# Fitting a helical minibinder to a SnoaL-like protein

How can a small protein cover oily side chains while accommodating the charged and polar groups beside them? This site on a SnoaL-like protein from Gammaproteobacteria mixes methionine, leucine, isoleucine and phenylalanine with histidine, asparagine, lysine and arginine.

Target sequence: MDNHNRSTTTGQPDWLSKFVTTYQQLSTDNLTLLEDIYAESVEFQDPMHFVSGLSNLQSYFHNLYTNLKECRFEITDVIFNEREAAIYWVMNYRHPKLNNGKTVTVEGHSRLKGHDGRVHYHRDYLDLGAMLYEQIPVIGAFVKQVKRRASK

The starting binder has 90 residues in three helices: SDFLDFLLELADAAGAVSPANKLYFLNFLLSELEKIEAKFQFFYDGYKKEYDENKEKNTDDIKDVAAITKTAEKILQTVESWKQRVRAQM

Here is the predicted structure of the unmutated complex.
Amino acid sequence: MDNHNRSTTTGQPDWLSKFVTTYQQLSTDNLTLLEDIYAESVEFQDPMHFVSGLSNLQSYFHNLYTNLKECRFEITDVIFNEREAAIYWVMNYRHPKLNNGKTVTVEGHSRLKGHDGRVHYHRDYLDLGAMLYEQIPVIGAFVKQVKRRASK
Amino acid sequence: SDFLDFLLELADAAGAVSPANKLYFLNFLLSELEKIEAKFQFFYDGYKKEYDENKEKNTDDIKDVAAITKTAEKILQTVESWKQRVRAQM
């Protein structure tokens, strides 16, 4: 009972286990690790981009990460079968122009499709609308005013 | 704002991969700003109507409504300013 391999017990396919391990190690300094987890023909999408091919994906991540500092992903849940997964994560990062240089936290999830030891499809989902909403000045004041009136 | 500046920098980075990605991202930003605008336009219209119908009463409750209305208006002005900045990059 006490000597239990969680990857083996859950039946995670090798492409997913490798992805999850590597993804949590990613930082601005080690993006060459993407070569270990993605197929040459990978298709990648996030709210900002459609990217085809590993070379383009490496360029995309390089350009994106030149503006980020101390980026870390923490995977909080994994739902999978042999060829697909949803991974849920929290990303912490810093940017000099955001939050006075302090850590920013973003929650999101990814849909992955994998086979032959590699991820072939990756789509990130995050709520950029909520992020924009939170940054509009005076929204906090609006919410407080409405709540205060409702409690009278 | 610093956040919008950051997002516009990301749009430029997307354009380095392909110009279509930059346009896709900027249109996505406009769409999200329009959703926020619609929400606060709905709030503003409701509170403005309530204020206009009751302003002669000059009660503390009606003063609260006026403050909420003014805050909603500020939000709408900010959103419009941000939409203009996004469009300027297109």

Every structure and outcome here is computed, and none has been measured in a laboratory. All replacements are in the binder, and each design is built from, and compared with, the best design so far.

## Glu32→Gln/Phe43→Tyr

Problem: Binder Glu32 touches target Gly129, near the like-charged target Asp127, and binder Phe43 meets target Phe142. What do an amide and an added hydroxyl do?

Solution: The modelled interaction stays about the same, so neither is kept. Gln32 adds target Leu132, and Tyr43 retains its partner. Charge repulsion here may matter little.

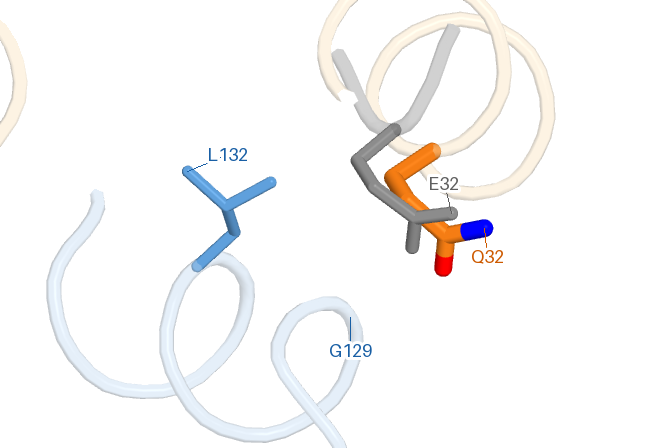
Glu32→Gln beside target Gly129 and Leu132, with the old side chain gray, the new one orange and target residues blue. In every panel, a dashed line is a polar contact in that particular model; a bond that most other predictions lack is treated as absent in the text.

## Ile68→Leu/Ala72→Leu

Problem: Binder Ile68 lies against target Phe142, Gln145, Val146 and Arg149, and binder Ala72 shares Phe142. How do two leucines fare?

Solution: Predicted binding hardly changes, and the start stands. Both reach target Phe142, but Leu68 loses Arg149. Extra bulk seems to offer little around an already covered ring.

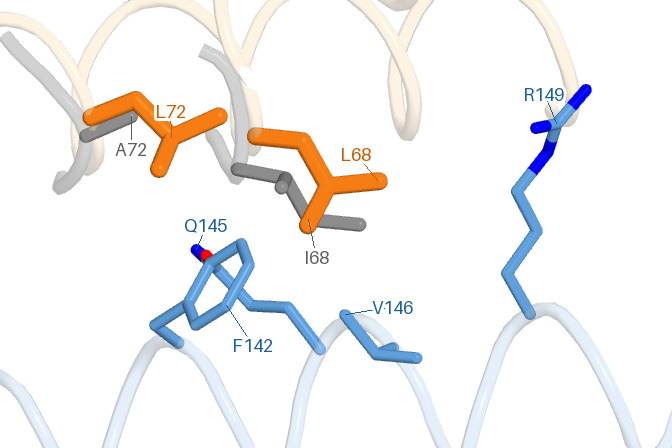
Ile68→Leu/Ala72→Leu with target Phe142, Gln145, Val146 and Arg149.

## Glu32→Asn/Ala67→Gln

Problem: Binder Glu32 rests on target Gly129, while binder Ala67 grazes target Gln145. What follows when both become amides?

Solution: Expected affinity is much the same, and neither is retained. Asn32 touches target Leu128 and hydrogen-bonds to the Gly129 backbone, while Gln67 reaches target Gln145. The new polar contacts may only repay the cost of shedding water.

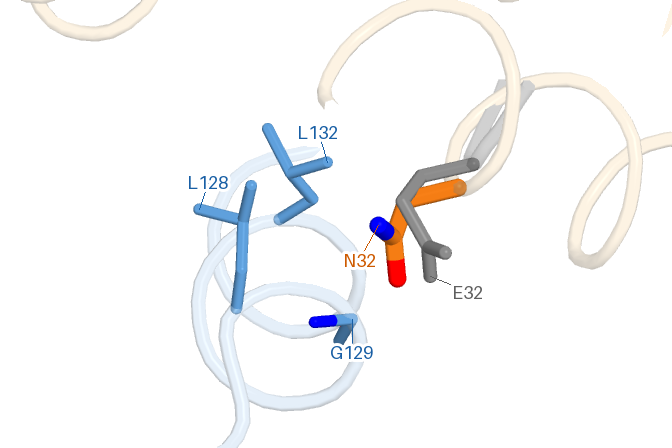
Glu32→Asn near target Leu128, Gly129 and Leu132.

## Glu9→Thr/Phe25→Ile/Leu29→Phe

Problem: In the binder, Glu9 forms a salt bridge with target Lys97, Phe25 covers target Met48 and Leu128, and Leu29 skims target Leu132. What does replacing all three do?

Solution: The modelled interface deteriorates, and the design is dropped. Thr9 trades the bridge for target Asn67, Ile25 keeps only Met48, and Phe29 makes glancing contact. The lost bridge, the lost ring at 25 or both could be responsible.

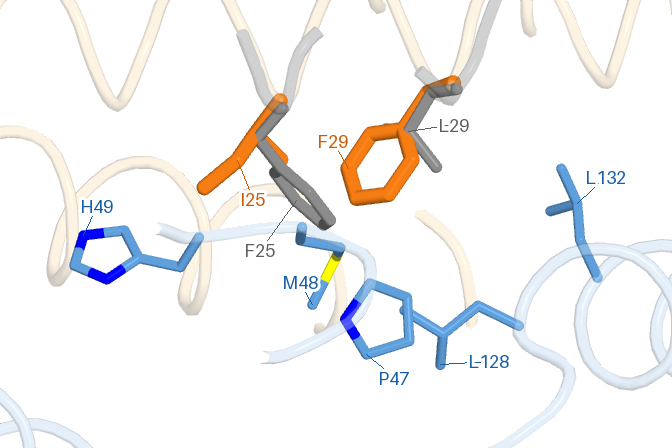
Phe25→Ile/Leu29→Phe with target Met48, Leu128 and Leu132.

## Phe25→Tyr/Phe28→Thr/Ile75→Val

Problem: Binder Phe25 touches target Met48 and Leu128, Phe28 meets target Pro47 and Leu128, and Ile75 meets target Val138, Ile139 and Phe142. What comes of adding a hydroxyl and shrinking two side chains?

Solution: The design is predicted to bind about equally well and is not adopted. Tyr25 contacts target Met48 and His49, Thr28 meets Met48, and Val75 loses Phe142. Binder Tyr47 now reaches that ring, perhaps compensating.

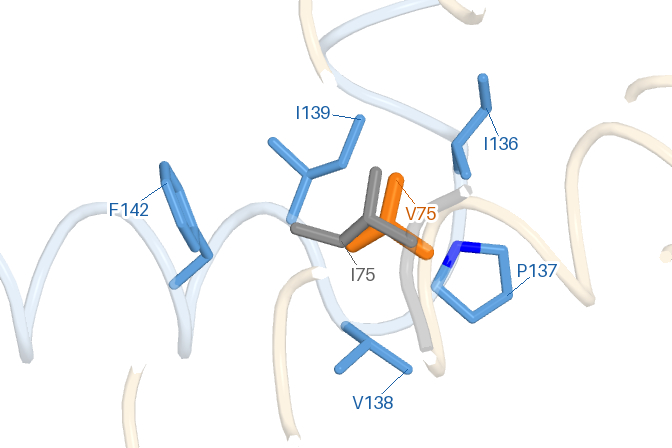
Ile75→Val beside target Val138, Ile139 and Phe142.

## Lys39→Glu/Phe43→Tyr

Problem: Binder Lys39 has no lasting partner on the target, and binder Phe43 touches target Phe142. Does a charge reversal plus a hydroxyl matter?

Solution: The modelled interaction holds level, so the start remains best. Glu39 hydrogen-bonds to target Tyr133, and Tyr43 stays on Phe142. Packing lost elsewhere may offset the new bond.

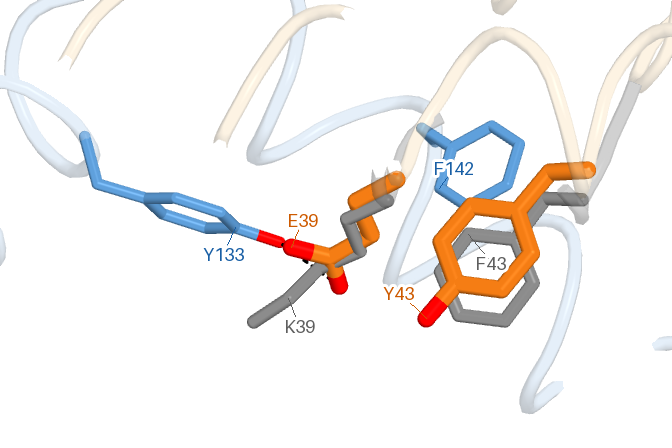
Lys39→Glu/Phe43→Tyr with target Tyr133 and Phe142.

## Asp2→Ala/Phe28→Thr/Thr78→Val

Problem: Binder Asp2 touches target Lys97, Phe28 covers target Pro47 and Leu128, and Thr78 meets target Pro137. What does one replacement in each helix bring?

Solution: The modelled interface improves, and all three are carried forward. Ala2 and Val78 keep their partners, Thr28 moves to target Met48, and binder Tyr24 and Phe25 gain target His49. Valine may suit the nonpolar proline better than threonine does, but no replacement is tested alone.

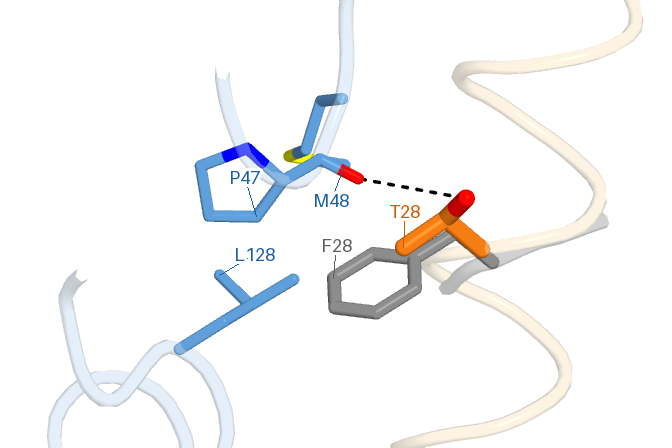
Phe28→Thr near target Pro47, Met48 and Leu128.

## Leu33→Thr/Asp61→Tyr

Problem: Binder Leu33 brushes target Leu132, and binder Asp61 forms a salt bridge with target Arg149. How do threonine and tyrosine compare?

Solution: The pair is expected to reduce affinity and is discarded. Thr33 still just brushes Leu132, while Tyr61 scarcely reaches Arg149. The broken charge pair is a likely cause, though threonine could also unsettle helix 2.

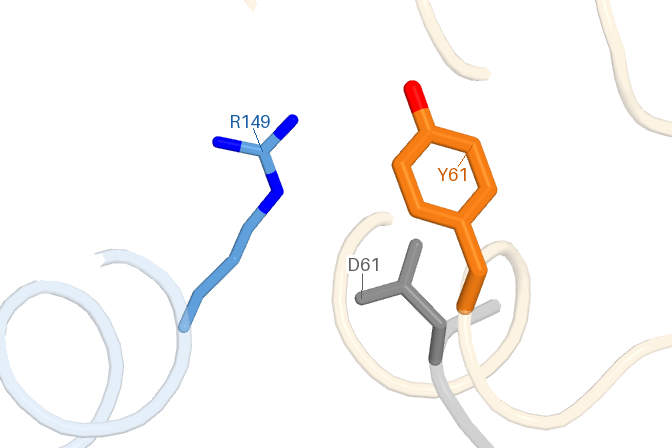
Asp61→Tyr beside target Arg149.

## Leu29→Phe/Val65→Asn

Problem: Binder Leu29 now rests on target Leu132, and binder Val65 on target Arg149. What happens with a ring and an amide in their places?

Solution: Predicted affinity barely moves, and neither is kept. Phe29 adds target Met48, and Asn65 hydrogen-bonds to Arg149. These gains may be balanced by binder Phe6 leaving target Leu68.

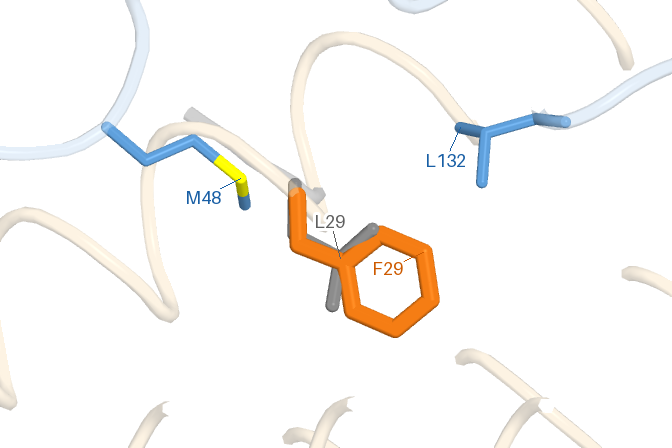
Leu29→Phe with target Met48 and Leu132.

## Phe6→Leu/Tyr24→Phe

Problem: Binder Phe6 contacts target Leu68, His95 and Leu98, while binder Tyr24 lies along target Met48, His49 and Phe50. What is the effect of trimming both?

Solution: The modelled interaction gets stronger, making this the best design so far. Leu6 loses Leu98, and Phe24 keeps the same partners. The contacts do not explain the gain, though a ring without a hydroxyl may be easier to bury.

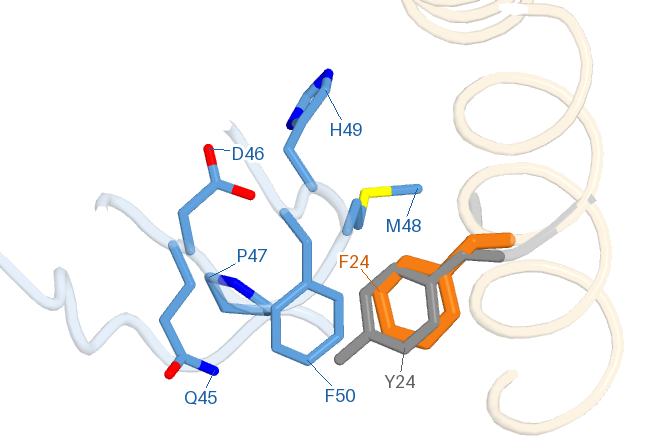
Tyr24→Phe alongside target Met48, His49 and Phe50.

## Leu7→Ala/Glu9→Gly

Problem: Binder Leu7 and Glu9 now only graze target Leu132 and Asn67, respectively. What if both side chains are cut back?

Solution: The design is predicted to bind far worse and is set aside. Neither new residue holds a target contact, but such small losses hardly explain the drop. Glycine may destabilize helix 1, and Leu7 may support the binder's own core.

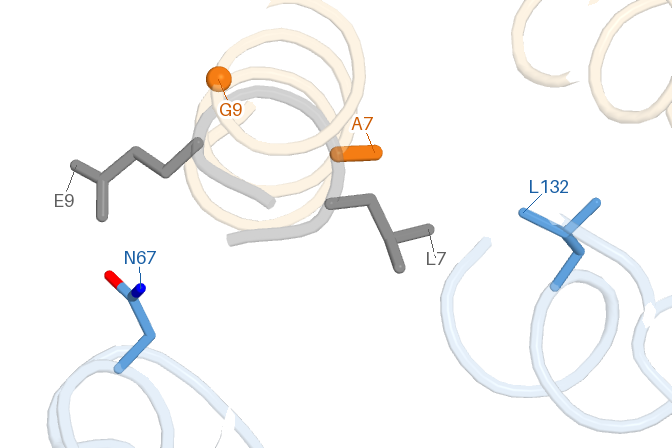
Leu7→Ala/Glu9→Gly with target Asn67 and Leu132.

## Leu10→Gln/Val17→Leu

Problem: On binder helix 1, Leu10 touches target Asn67 and Val17 touches target Asn56. How do an amide and a longer nonpolar side chain fare?

Solution: Together they are expected to enhance affinity, and both are carried forward. Gln10 hydrogen-bonds to target Asn63, Leu17 stays on Asn56, and binder Asn21 regains a hydrogen bond to the target's Phe50 backbone. Glutamine plausibly suits these polar neighbours, although its share cannot be separated from that of Leu17.

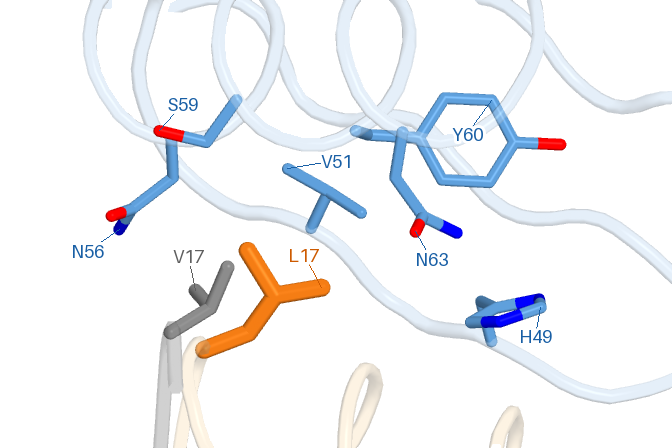
Val17→Leu near target Asn56, Ser59 and Tyr60.

## Leu6→Phe/Phe24→Arg

Problem: Binder Leu6 meets target His95, Lys97 and Leu98, and binder Phe24 spans target Met48, His49 and Phe50. What follows from restoring one ring and swapping the other for a charge?

Solution: The modelled interaction gets weaker, so neither is kept. Phe6 exchanges Lys97 for target Leu68, and Arg24 loses Phe50. Arginine may suit this patch poorly, though reversing position 6 could also contribute.

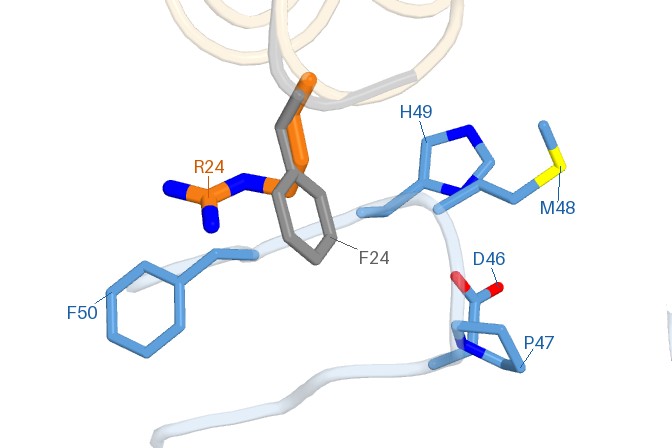
Phe24→Arg with target Met48, His49 and Phe50.

## Asn21→Trp/Phe24→Ser

Problem: Binder Asn21 touches target Phe50 and hydrogen-bonds to its backbone, while binder Phe24 covers target Met48, His49 and Phe50. What if the aromatic bulk moves to position 21?

Solution: The modelled interface deteriorates sharply, and the design is dropped. Trp21 touches Phe50 without the hydrogen bond, and Ser24 has no persistent target contact. Losing both bond and ring probably loosens this region.

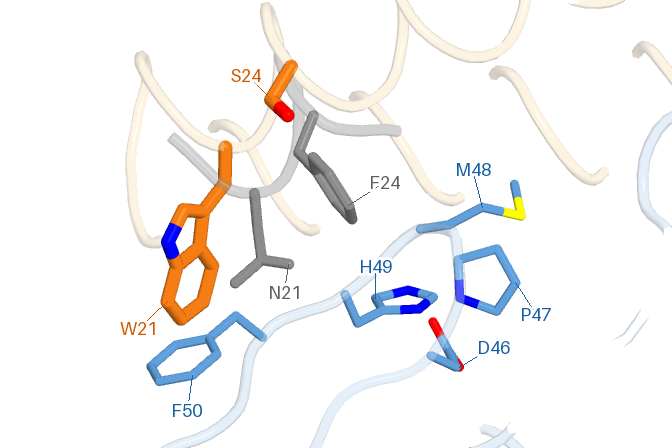
Asn21→Trp/Phe24→Ser beside target Met48, His49 and Phe50.

## Leu7→His/Phe24→Leu/Ala67→Met

Problem: Binder Leu7 and Ala67 lightly brush target Leu132 and Gln145, respectively, and binder Phe24 lies on target Met48, His49 and Phe50. How does this combination do?

Solution: Predicted binding is far worse, and none is kept. His7 has no stable target partner, Leu24 retains the ring's neighbours, and Met67 reaches Gln145, so contacts leave the loss unexplained. Histidine may disturb the binder's core, or leucine may fit less closely than a flat ring.

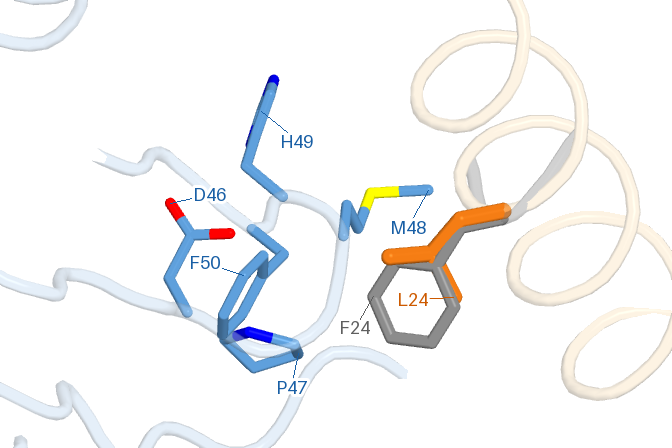
Phe24→Leu near target Met48, His49 and Phe50.

## What this target wants from a binder

The best design overall carries Asp2→Ala/Phe6→Leu/Leu10→Gln/Val17→Leu/Tyr24→Phe/Phe28→Thr/Thr78→Val. It is predicted to bind far better than the start, with a confidently modelled interface.

Final sequence: SAFLDLLLEQADAAGALSPANKLFFLNTLLSELEKIEAKFQFFYDGYKKEYDENKEKNTDDIKDVAAITKTAEKILQVVESWKQRVRAQM

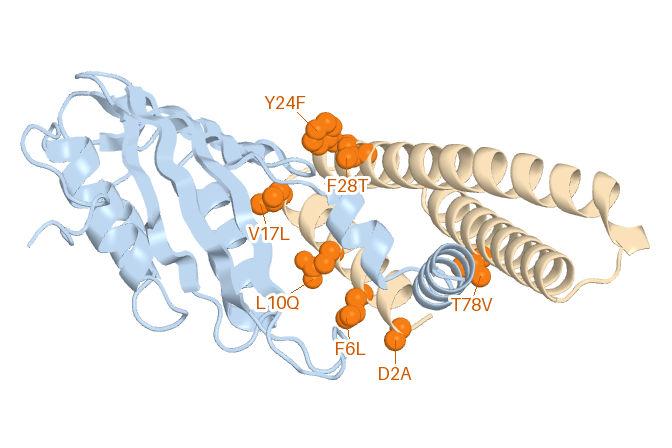
The final complex, with the target pale blue, the binder pale orange and side chains that differ from the start as orange spheres.

The predictions favor broad nonpolar coverage. Binder Phe24 and Phe25 cover the target's Met48 to Phe50 stretch, and binder Phe3, Leu29 and Ile36 surround target Leu132. Binder Phe40, Phe43, Ile68 and Ile75 gather around target Phe142, while binder Val78 and Trp82 meet target Pro137. Several of these positions were never varied, so their role is inferred from contacts.

The favored polar groups are amides at binder positions 10 and 21, facing target Asn63 and the Phe50 backbone, and acids at binder positions 50, 61 and 64, facing target Arg149 and Lys152.

Although replacements always came in groups, the predictions favor keeping an aromatic ring at binder position 24, leucine at 7, asparagine at 21 and the acid at 61, and avoiding glycine at 9. An extra hydrogen bond does not guarantee stronger predicted binding, and a side chain that hardly meets the target may still be worth keeping.